The binder covers a surface of a bacterial ArsR-family transcriptional regulator where helices meet strands and loops, and where nonpolar and aromatic side chains lie among lysines and arginines.

Target sequence: MEPNRDLCDSFCPSGETEELKKKLLEVVGLSEIFKVLGDETRTKILYLLAHQELCVCDLASILELSLPAISHHLRLMKALRLVKYRREGKMVYYSLDDEHILNLIREAQAHFAEGR

The starting design is a helical minibinder of 72 residues: SSAAEREEILEEVREAIREAREALRSSGDEDDEEVRTAMSQLANIIVYGYMVLDDEDDEEELERLVDDFYNA

A model of the two together, with the target as the first chain:
Amino acid sequence: MEPNRDLCDSFCPSGETEELKKKLLEVVGLSEIFKVLGDETRTKILYLLAHQELCVCDLASILELSLPAISHHLRLMKALRLVKYRREGKMVYYSLDDEHILNLIREAQAHFAEGR
Amino acid sequence: SSAAEREEILEEVREAIREAREALRSSGDEDDEEVRTAMSQLANIIVYGYMVLDDEDDEEELERLVDDFYNA
Repeated sequence: MEPNRDLCDSFCPSGETEELKKKLLEVVGLSEIFKVLGDETRTKILYLLAHQELCVCDLASILELSLPAISHHLRLMKALRLVKYRREGKMVYYSLDDEHILNLIREAQAHFAEGR
Repeated sequence: SSAAEREEILEEVREAIREAREALRSSGDEDDEEVRTAMSQLANIIVYGYMVLDDEDDEEELERLVDDFYNA
């Protein structure tokens, strides 16, 4: 028995939807990035890092958060490659992972600002 | 990360704790430059440990070291 979508299947002029269906594979798991971005604190962290590289003390001070709280956020964002870090001796500096993340944050902020 | 890498990070935390305690003992003042530097380095290594350690036992040891520092 076929799925209960007979009207659409019978009269849609496109046998070309198979190619679009294959494109869905390209976004499997992408929603996890949007879930992580949907947090006020993580949005603030990403926006600060869009301006400059910061150490954990800078982030904790600016955001008035504890070290475990900052660590939790950074760990989640690192797992999805939103942020990266480099060690310089005993100091660790955080930044956005790449230009795609930078552009995403900039475009989101620009859109948001237009609606205010 | 390998078990050797994880143990090295934990040892870095232990060293940073010892250095922070030594700076405090020598100075007796949390506002001293040497104390502030040691505390900043400790904070950075602790967060680095939380970022890199992916084993539950190592994460628990890190939390124990941090708790011991604040309670000592």

All structures and binding effects described here are computed predictions rather than measurements. Each variant is made from, and compared with, the best design so far, called the baseline. Swaps are always in the binder, and target residues are identified as such.

The first variant is Y48->Q/E59->D. In binder helix 2, Y48 rests against target Y85, R87 and V92, while E59 in helix 3 forms a salt bridge with target R75. Think of this pair as a large predicted downgrade to binding. No reliable bound arrangement emerges, so new contacts cannot be assigned. Loss of the aromatic ring over the target's strands is a plausible cause, although the shorter acid may contribute.

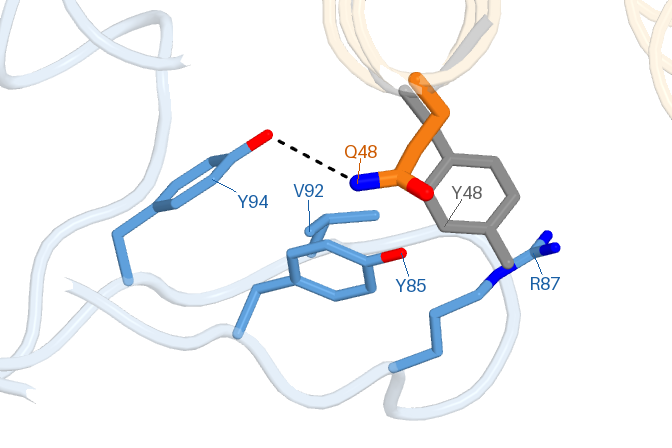
Y48->Q beside target Y85, R87, V92 and Y94, with the old side chain gray, the new one orange and target residues blue. The close-ups each come from a single predicted structure, whose polar contacts are dashed; a bond that most other predictions lack is treated as absent in the text.

E19->A/Y50->Q replaces a helix 1 glutamate paired with target K90 and a helix 2 tyrosine lying against target S71. Predicted binding after these swaps is on par with that of the baseline, which is retained. Binder A19 has no lasting contact, Q50 hydrogen-bonds to target S71, and binder E59 loses its bridge to target R75. Neither salt bridge appears essential here.

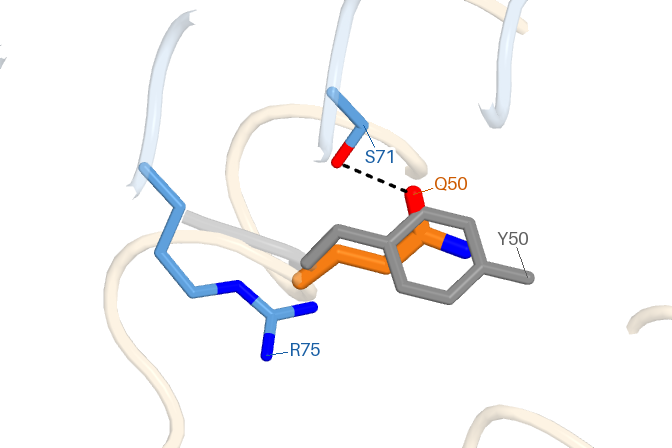
Y50->Q with target S71 and R75.

V47->L/Y48->Q/E59->W alters a helix 2 valine touching target V56, L67 and S71, along with the ring over the strands and the partner of target R75. These swaps on the binder: predicted binding far down versus the baseline. The complex cannot be modelled with confidence. Y48->Q is shared with the first variant, which casts suspicion on it without isolating it.

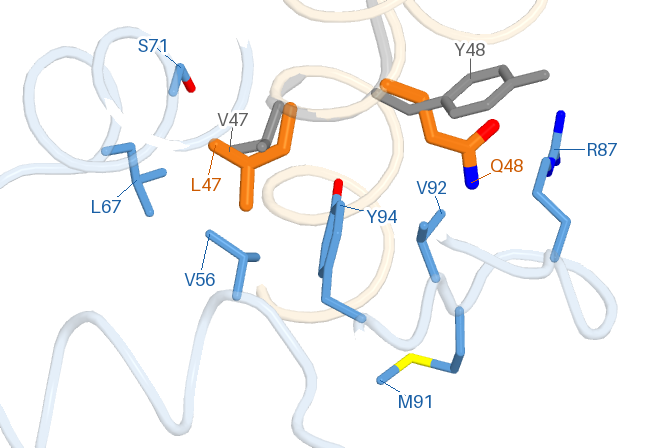
V47->L/Y48->Q laid onto the baseline pose, with target V56, L67, S71, R87, M91, V92 and Y94.

S40->M/M51->F changes two helix 2 positions. S40 only grazes target C57 and M91, whereas M51 lies among target L74, R75, K78, Y85 and Y94. Per the model, the pair greatly enhances recognition of the target, and both swaps enter the baseline. M40 now packs against target C57 and M91. F51 trades packing on target R75 for V83, and its backbone hydrogen-bonds to target K78. Nearby, binder Y50 exchanges its packing on target S71 for a backbone hydrogen bond to R75. Both larger, nonpolar side chains probably fill space better, but their contributions cannot be separated here.

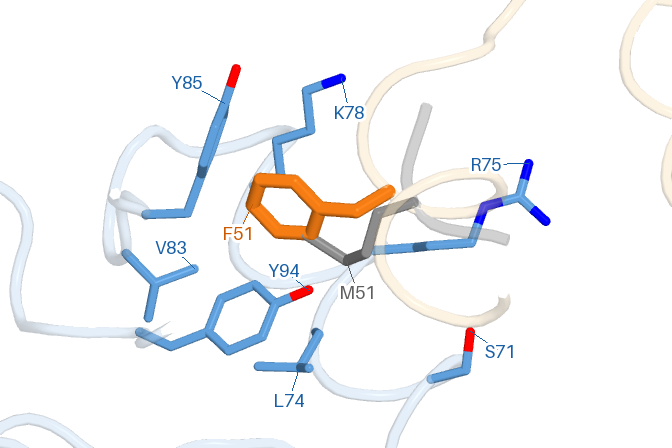
M51->F among target S71, L74, R75, K78, V83, Y85 and Y94.

E19->L/I45->V/F51->Q replaces the new phenylalanine in its pocket between target helix and strands, as well as two neighbours of target K90, the salt-bridging E19 and helix 2 residue I45. With these swaps in place, the binder is predicted to underperform the baseline by a wide margin. Its placement becomes uncertain. A polar amide is probably a poor substitute for a ring beside target L74 and V83.

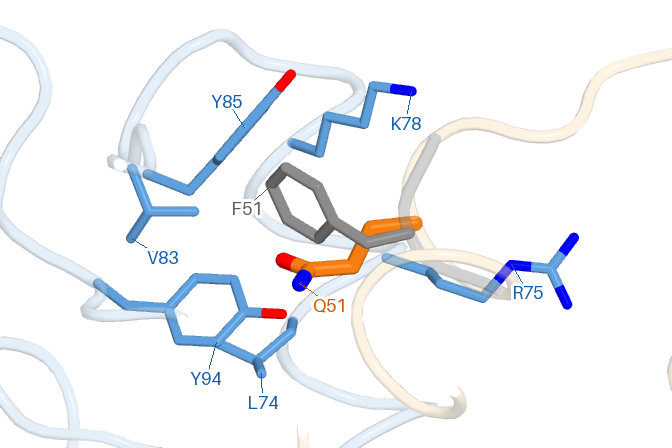
F51->Q superimposed on the baseline pose, with target L74, R75, K78, V83, Y85 and Y94.

E15->Q/I45->V/F51->D again changes the isoleucine against target K90 and the pocket ring, together with E15 in helix 1, which only brushes that lysine. Think of the combination as a severe downgrade to modelled binding. Again there is no dependable pose. Although basic target residues border the pocket, the cost of burying a carboxylate may outweigh any attraction to them. I45->V, present in both this variant and the previous one, could also contribute.

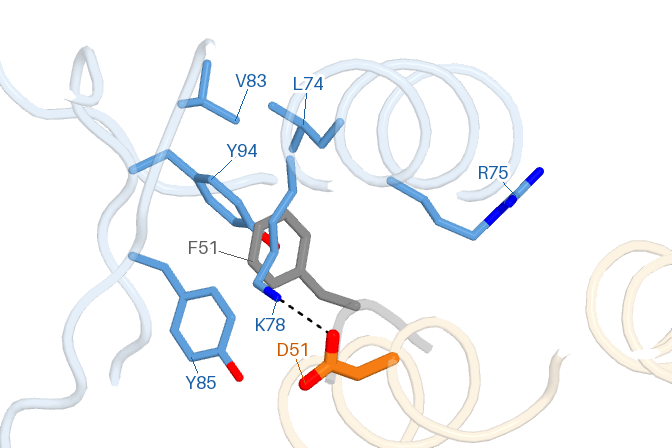
F51->D with target L74, R75, K78, V83, Y85 and Y94.

V47->G/F51->M/E59->R removes the side chain touching target V56 and S71, returns methionine to the pocket and reverses the charge facing target R75. Computed binding after these swaps is about level with that of the baseline, so they are not kept. The G47 backbone hydrogen-bonds to target S71, M51 lacks the ring's contacts with target K78 and V83, and R59 sits near the like-charged target R75. Contacts around target K90 also rearrange. A shifted fit might compensate, but the contacts do not clearly explain the result.

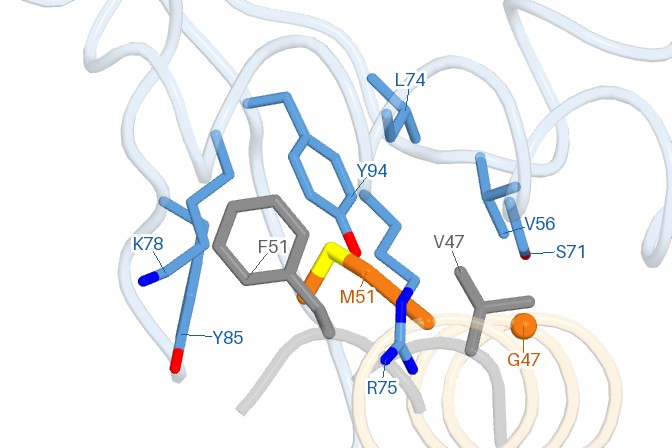
V47->G/F51->M with target V56, S71, L74, R75, K78, Y85 and Y94.

D31->E/N44->Q/E59->R combines the same charge reversal with two side-chain extensions. Loop residue D31 has no stable target contact, while N44 in helix 2 touches target C55 and M91 and hydrogen-bonds to the backbone of target V92. This set on the binder: expected binding sharply down versus the baseline. Q44 keeps the same partners, and neither E31 nor R59 engages the target. Binder I45 leaves target K90, while binder D54 gains a bridge to target K78. Since R59 was tolerated in the previous variant, the longer amide may be displacing the helix, though the contacts alone do not show this.

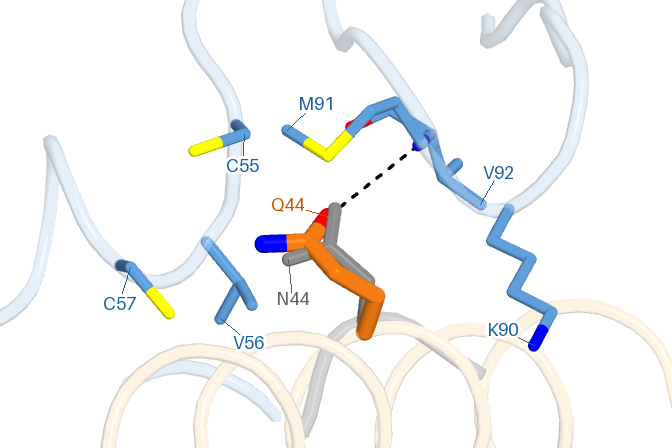
N44->Q with target C55, V56, C57, K90, M91 and V92.

In I45->K/Y48->H/Y50->V, the outgoing isoleucine touches target K90, Y48 covers target Y85, R87 and V92, and the Y50 backbone bonds to target R75. Per the model, these swaps strongly impair recognition of the target. No trustworthy complex is obtained. A lysine beside target K90 could be repelled, and the smaller, more polar histidine may cover the strands poorly.

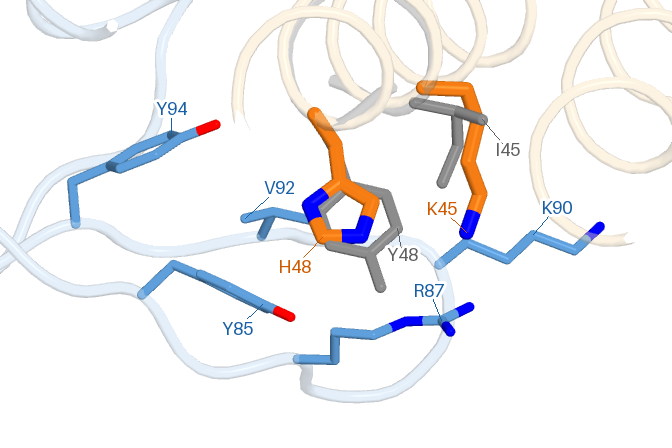
I45->K/Y48->H with target Y85, R87, K90, V92 and Y94.

Y50->L/E63->Q changes the tyrosine whose backbone bonds to target R75 and a helix 3 glutamate with no persistent target contact. With both in place, the binder roughly matches the baseline in predicted binding, and the baseline stands. L50 preserves the backbone bond, Q63 remains unengaged, and binder V52 gains a backbone hydrogen bond to target K78. The ring at position 50 seems dispensable, as expected of a contact made through the main chain.

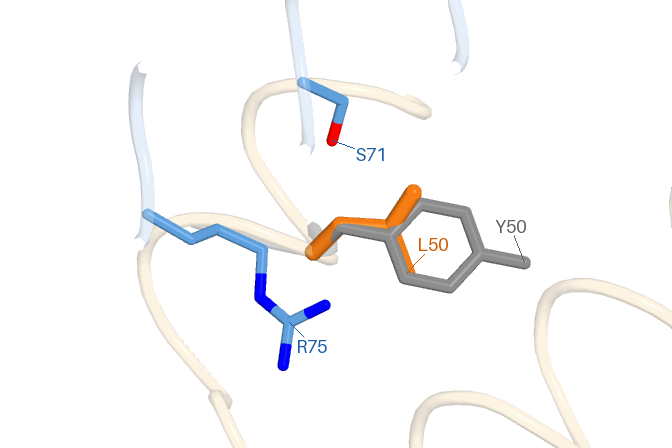
Y50->L beside target S71 and R75.

I46->T/Y48->W/E63->Q alters the tyrosine on target Y85, R87 and V92, plus two residues without steady target contacts, I46 in helix 2 and E63. Think of this set as a predicted upgrade to binding; all three swaps are carried forward. W48 keeps the tyrosine's partners, while T46 and Q63 stay out of contact. Binder E19 adds packing on target K90, and binder Y50 loses its bond to target R75. The broader indole probably covers the strands and the arginine's flat face more fully, although no variant isolates it.

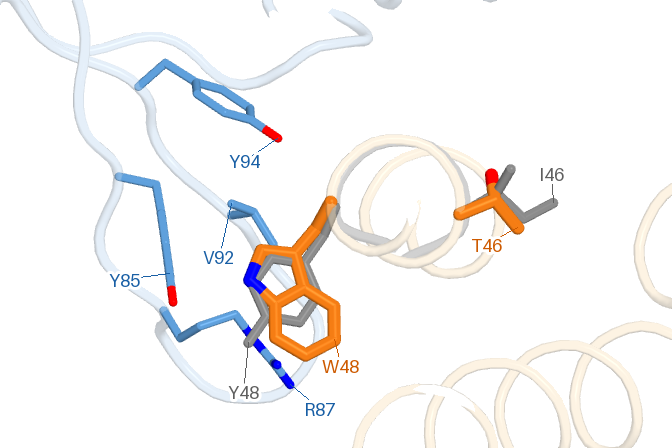
I46->T/Y48->W with target Y85, R87, V92 and Y94.

A16->T/F51->M replaces a helix 1 alanine that skims target K90 and the ring contacting target L74, K78, V83, Y85 and Y94. Modelled binding after these swaps is worse than that of the new baseline. T16 packs against and hydrogen-bonds to target K90, but M51 gives up target V83, Y85 and the backbone bond to K78. The added polar contact apparently cannot offset a less completely filled pocket.

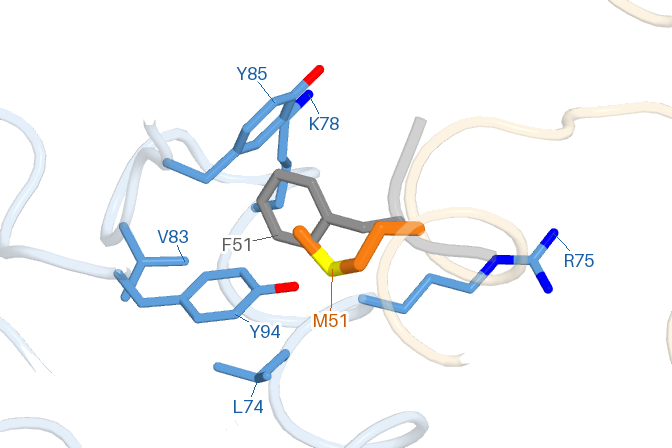
F51->M with target L74, R75, K78, V83, Y85 and Y94.

Y50->L/F51->M changes the pocket ring and its neighbour, which now only lightly touches target S71 and R75. This pair on the binder: computed binding down versus the baseline. L50 settles against target S71, and M51 reaches much of the pocket and makes a backbone bond to that serine, but misses target V83. Because leucine at 50 was tolerated earlier, methionine is the likelier cause.

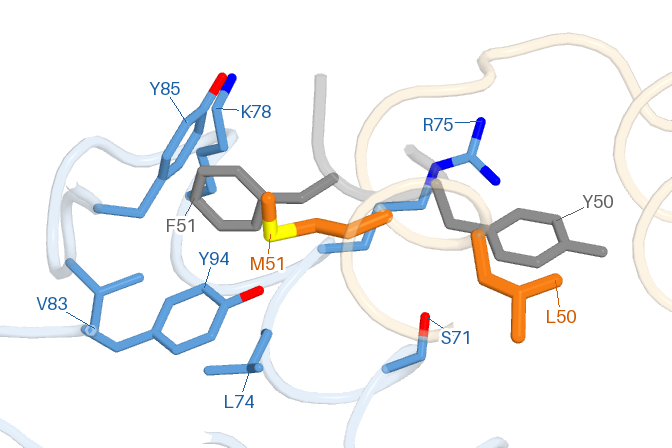
Y50->L/F51->M with target S71, L74, R75, K78, V83, Y85 and Y94.

V47->G/F51->M revisits the valine on target V56 and S71 and the pocket ring, this time leaving E59 alone. Per the model, the pair impairs recognition of the target. G47 bonds to target S71 through its backbone, M51 loses target K78 and V83, and binder E19 parts from target K90. Reduced nonpolar packing is a plausible reason. However, the same swaps were neutral alongside E59->R on an earlier baseline, so their cost seems to depend on context.

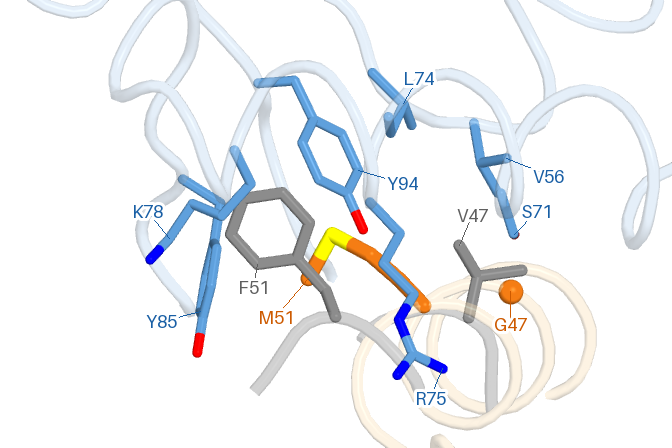
V47->G/F51->M beside target V56, S71, L74, R75, K78, Y85 and Y94.

Q41->Y/F51->M replaces a helix 2 glutamine lying against target K90, along with the pocket phenylalanine. With these swaps in place, the binder is expected to underperform the baseline. Y41 reaches target M91 as well as K90, but M51 loses target V83 and Y85, and binder N44 leaves target C55. A ring added elsewhere seems not to replace the one in the pocket.

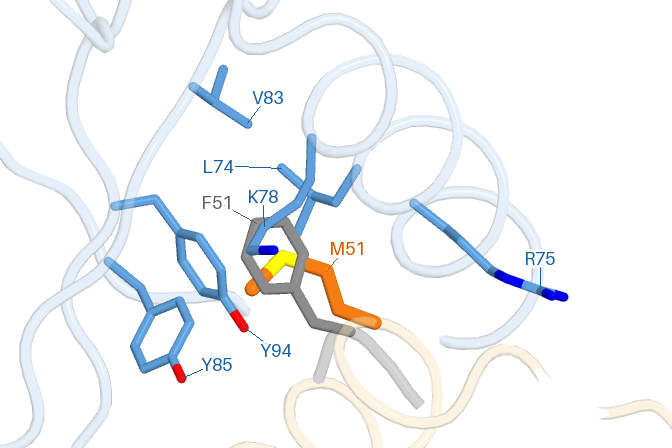
F51->M among target L74, R75, K78, V83, Y85 and Y94.

E19->R/M40->S/A43->Y changes the acid paired with target K90, the methionine on target C57 and M91, and a helix 2 alanine against target L67. Think of these swaps as a major downgrade to predicted binding. R19 puts positive charge beside target K90, S40 scarcely reaches target C57, and Y43 still meets target L67. Binder N44 and I45 both lose packing. Repulsion, the missing methionine and crowding by tyrosine could each contribute.

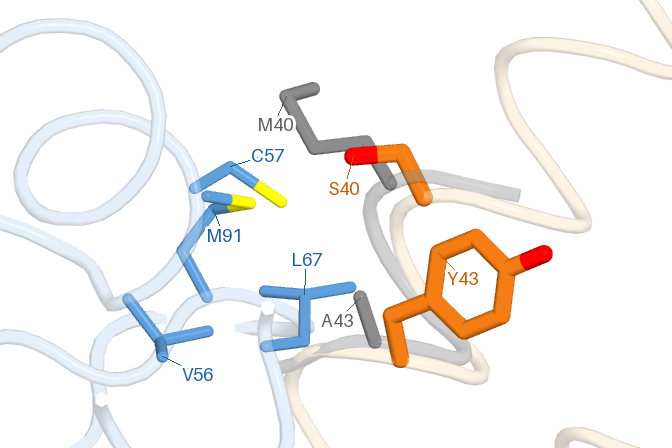
M40->S/A43->Y with target V56, C57, L67 and M91.

E15->R/Q41->L alters two neighbours of target K90, which E15 grazes and Q41 leans on. Predicted binding after these swaps is worse than that of the baseline. R15 makes no lasting contact, and L41 touches target K90 and M91. Meanwhile binder E19, M40 and N44 lose packing on target K90, C57 and C55, respectively. The leucine may unsettle its neighbours, and arginine may be unwelcome near this basic surface.

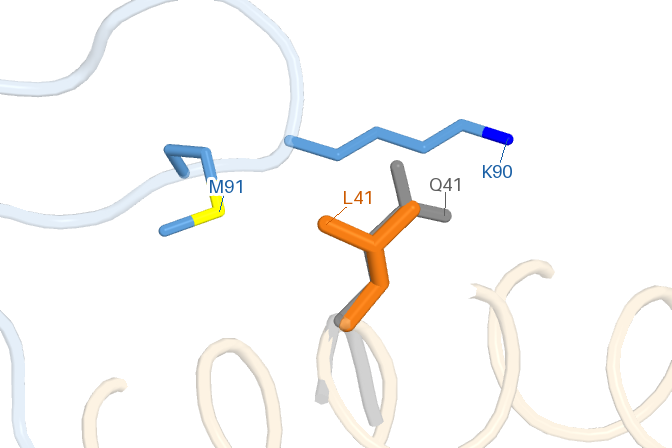
Q41->L with target K90 and M91.

Q41->Y/F51->M/E59->R replaces the glutamine on target K90, the pocket ring and the acid bridging to target R75. These swaps on the binder: modelled binding far down versus the baseline. Y41 stays on target K90, M51 misses target V83, and R59 lies against the like-charged target R75. The drop is larger than for Q41->Y/F51->M alone, which suggests that the charge reversal adds a penalty in this setting.

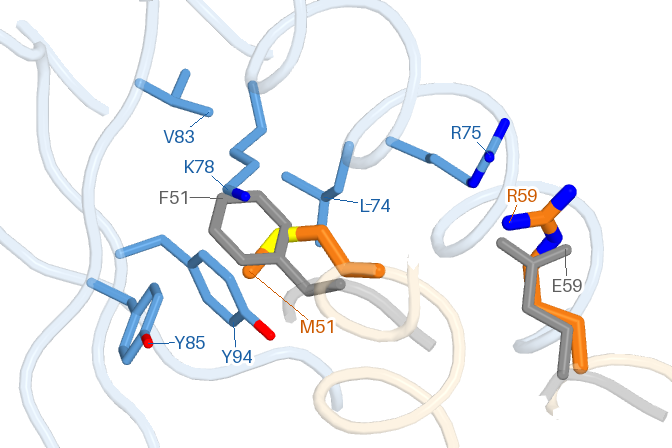
F51->M/E59->R with target L74, R75, K78, V83, Y85 and Y94.

The best design overall carries S40->M/I46->T/Y48->W/M51->F/E63->Q. It has a confidently modelled interface and is predicted to bind far better than the start.

Final sequence: SSAAEREEILEEVREAIREAREALRSSGDEDDEEVRTAMMQLANITVWGYFVLDDEDDEEELQRLVDDFYNA

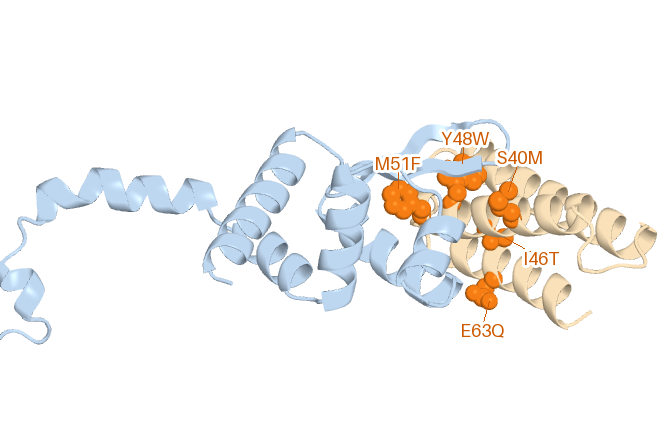
The whole final complex, with the target pale blue, the binder pale orange and side chains that differ from the start as orange spheres.

The predictions favor a binder whose helix 2 presents large nonpolar side chains at three sites: phenylalanine at 51 among target L74, K78, V83, Y85 and Y94; a broad aromatic at 48, tryptophan in the best design, over target Y85, R87 and V92; and methionine at 40 against target C57 and M91. Between them, they favor retaining binder N44, which bonds to the backbone of target V92, compact A43 and V47 against the target's helices, and Q41 and I45 beside target K90. Binder acids at 12, 19, 54 and 59 complement target R87, K90, K78 and R75, respectively, although the bridges from 19 and 59 can sometimes be lost without predicted cost. Binder position 50 tolerates glutamine or leucine.

The predictions disfavor smaller polar residues at binder position 48, polar or acidic ones at 51, a longer amide at 44 and, in most settings, methionine at 51 or added positive charge facing the target's lysines and arginines. Because every variant combines swaps, these preferences remain inferences, best supported where they recur, at positions 48 and 51.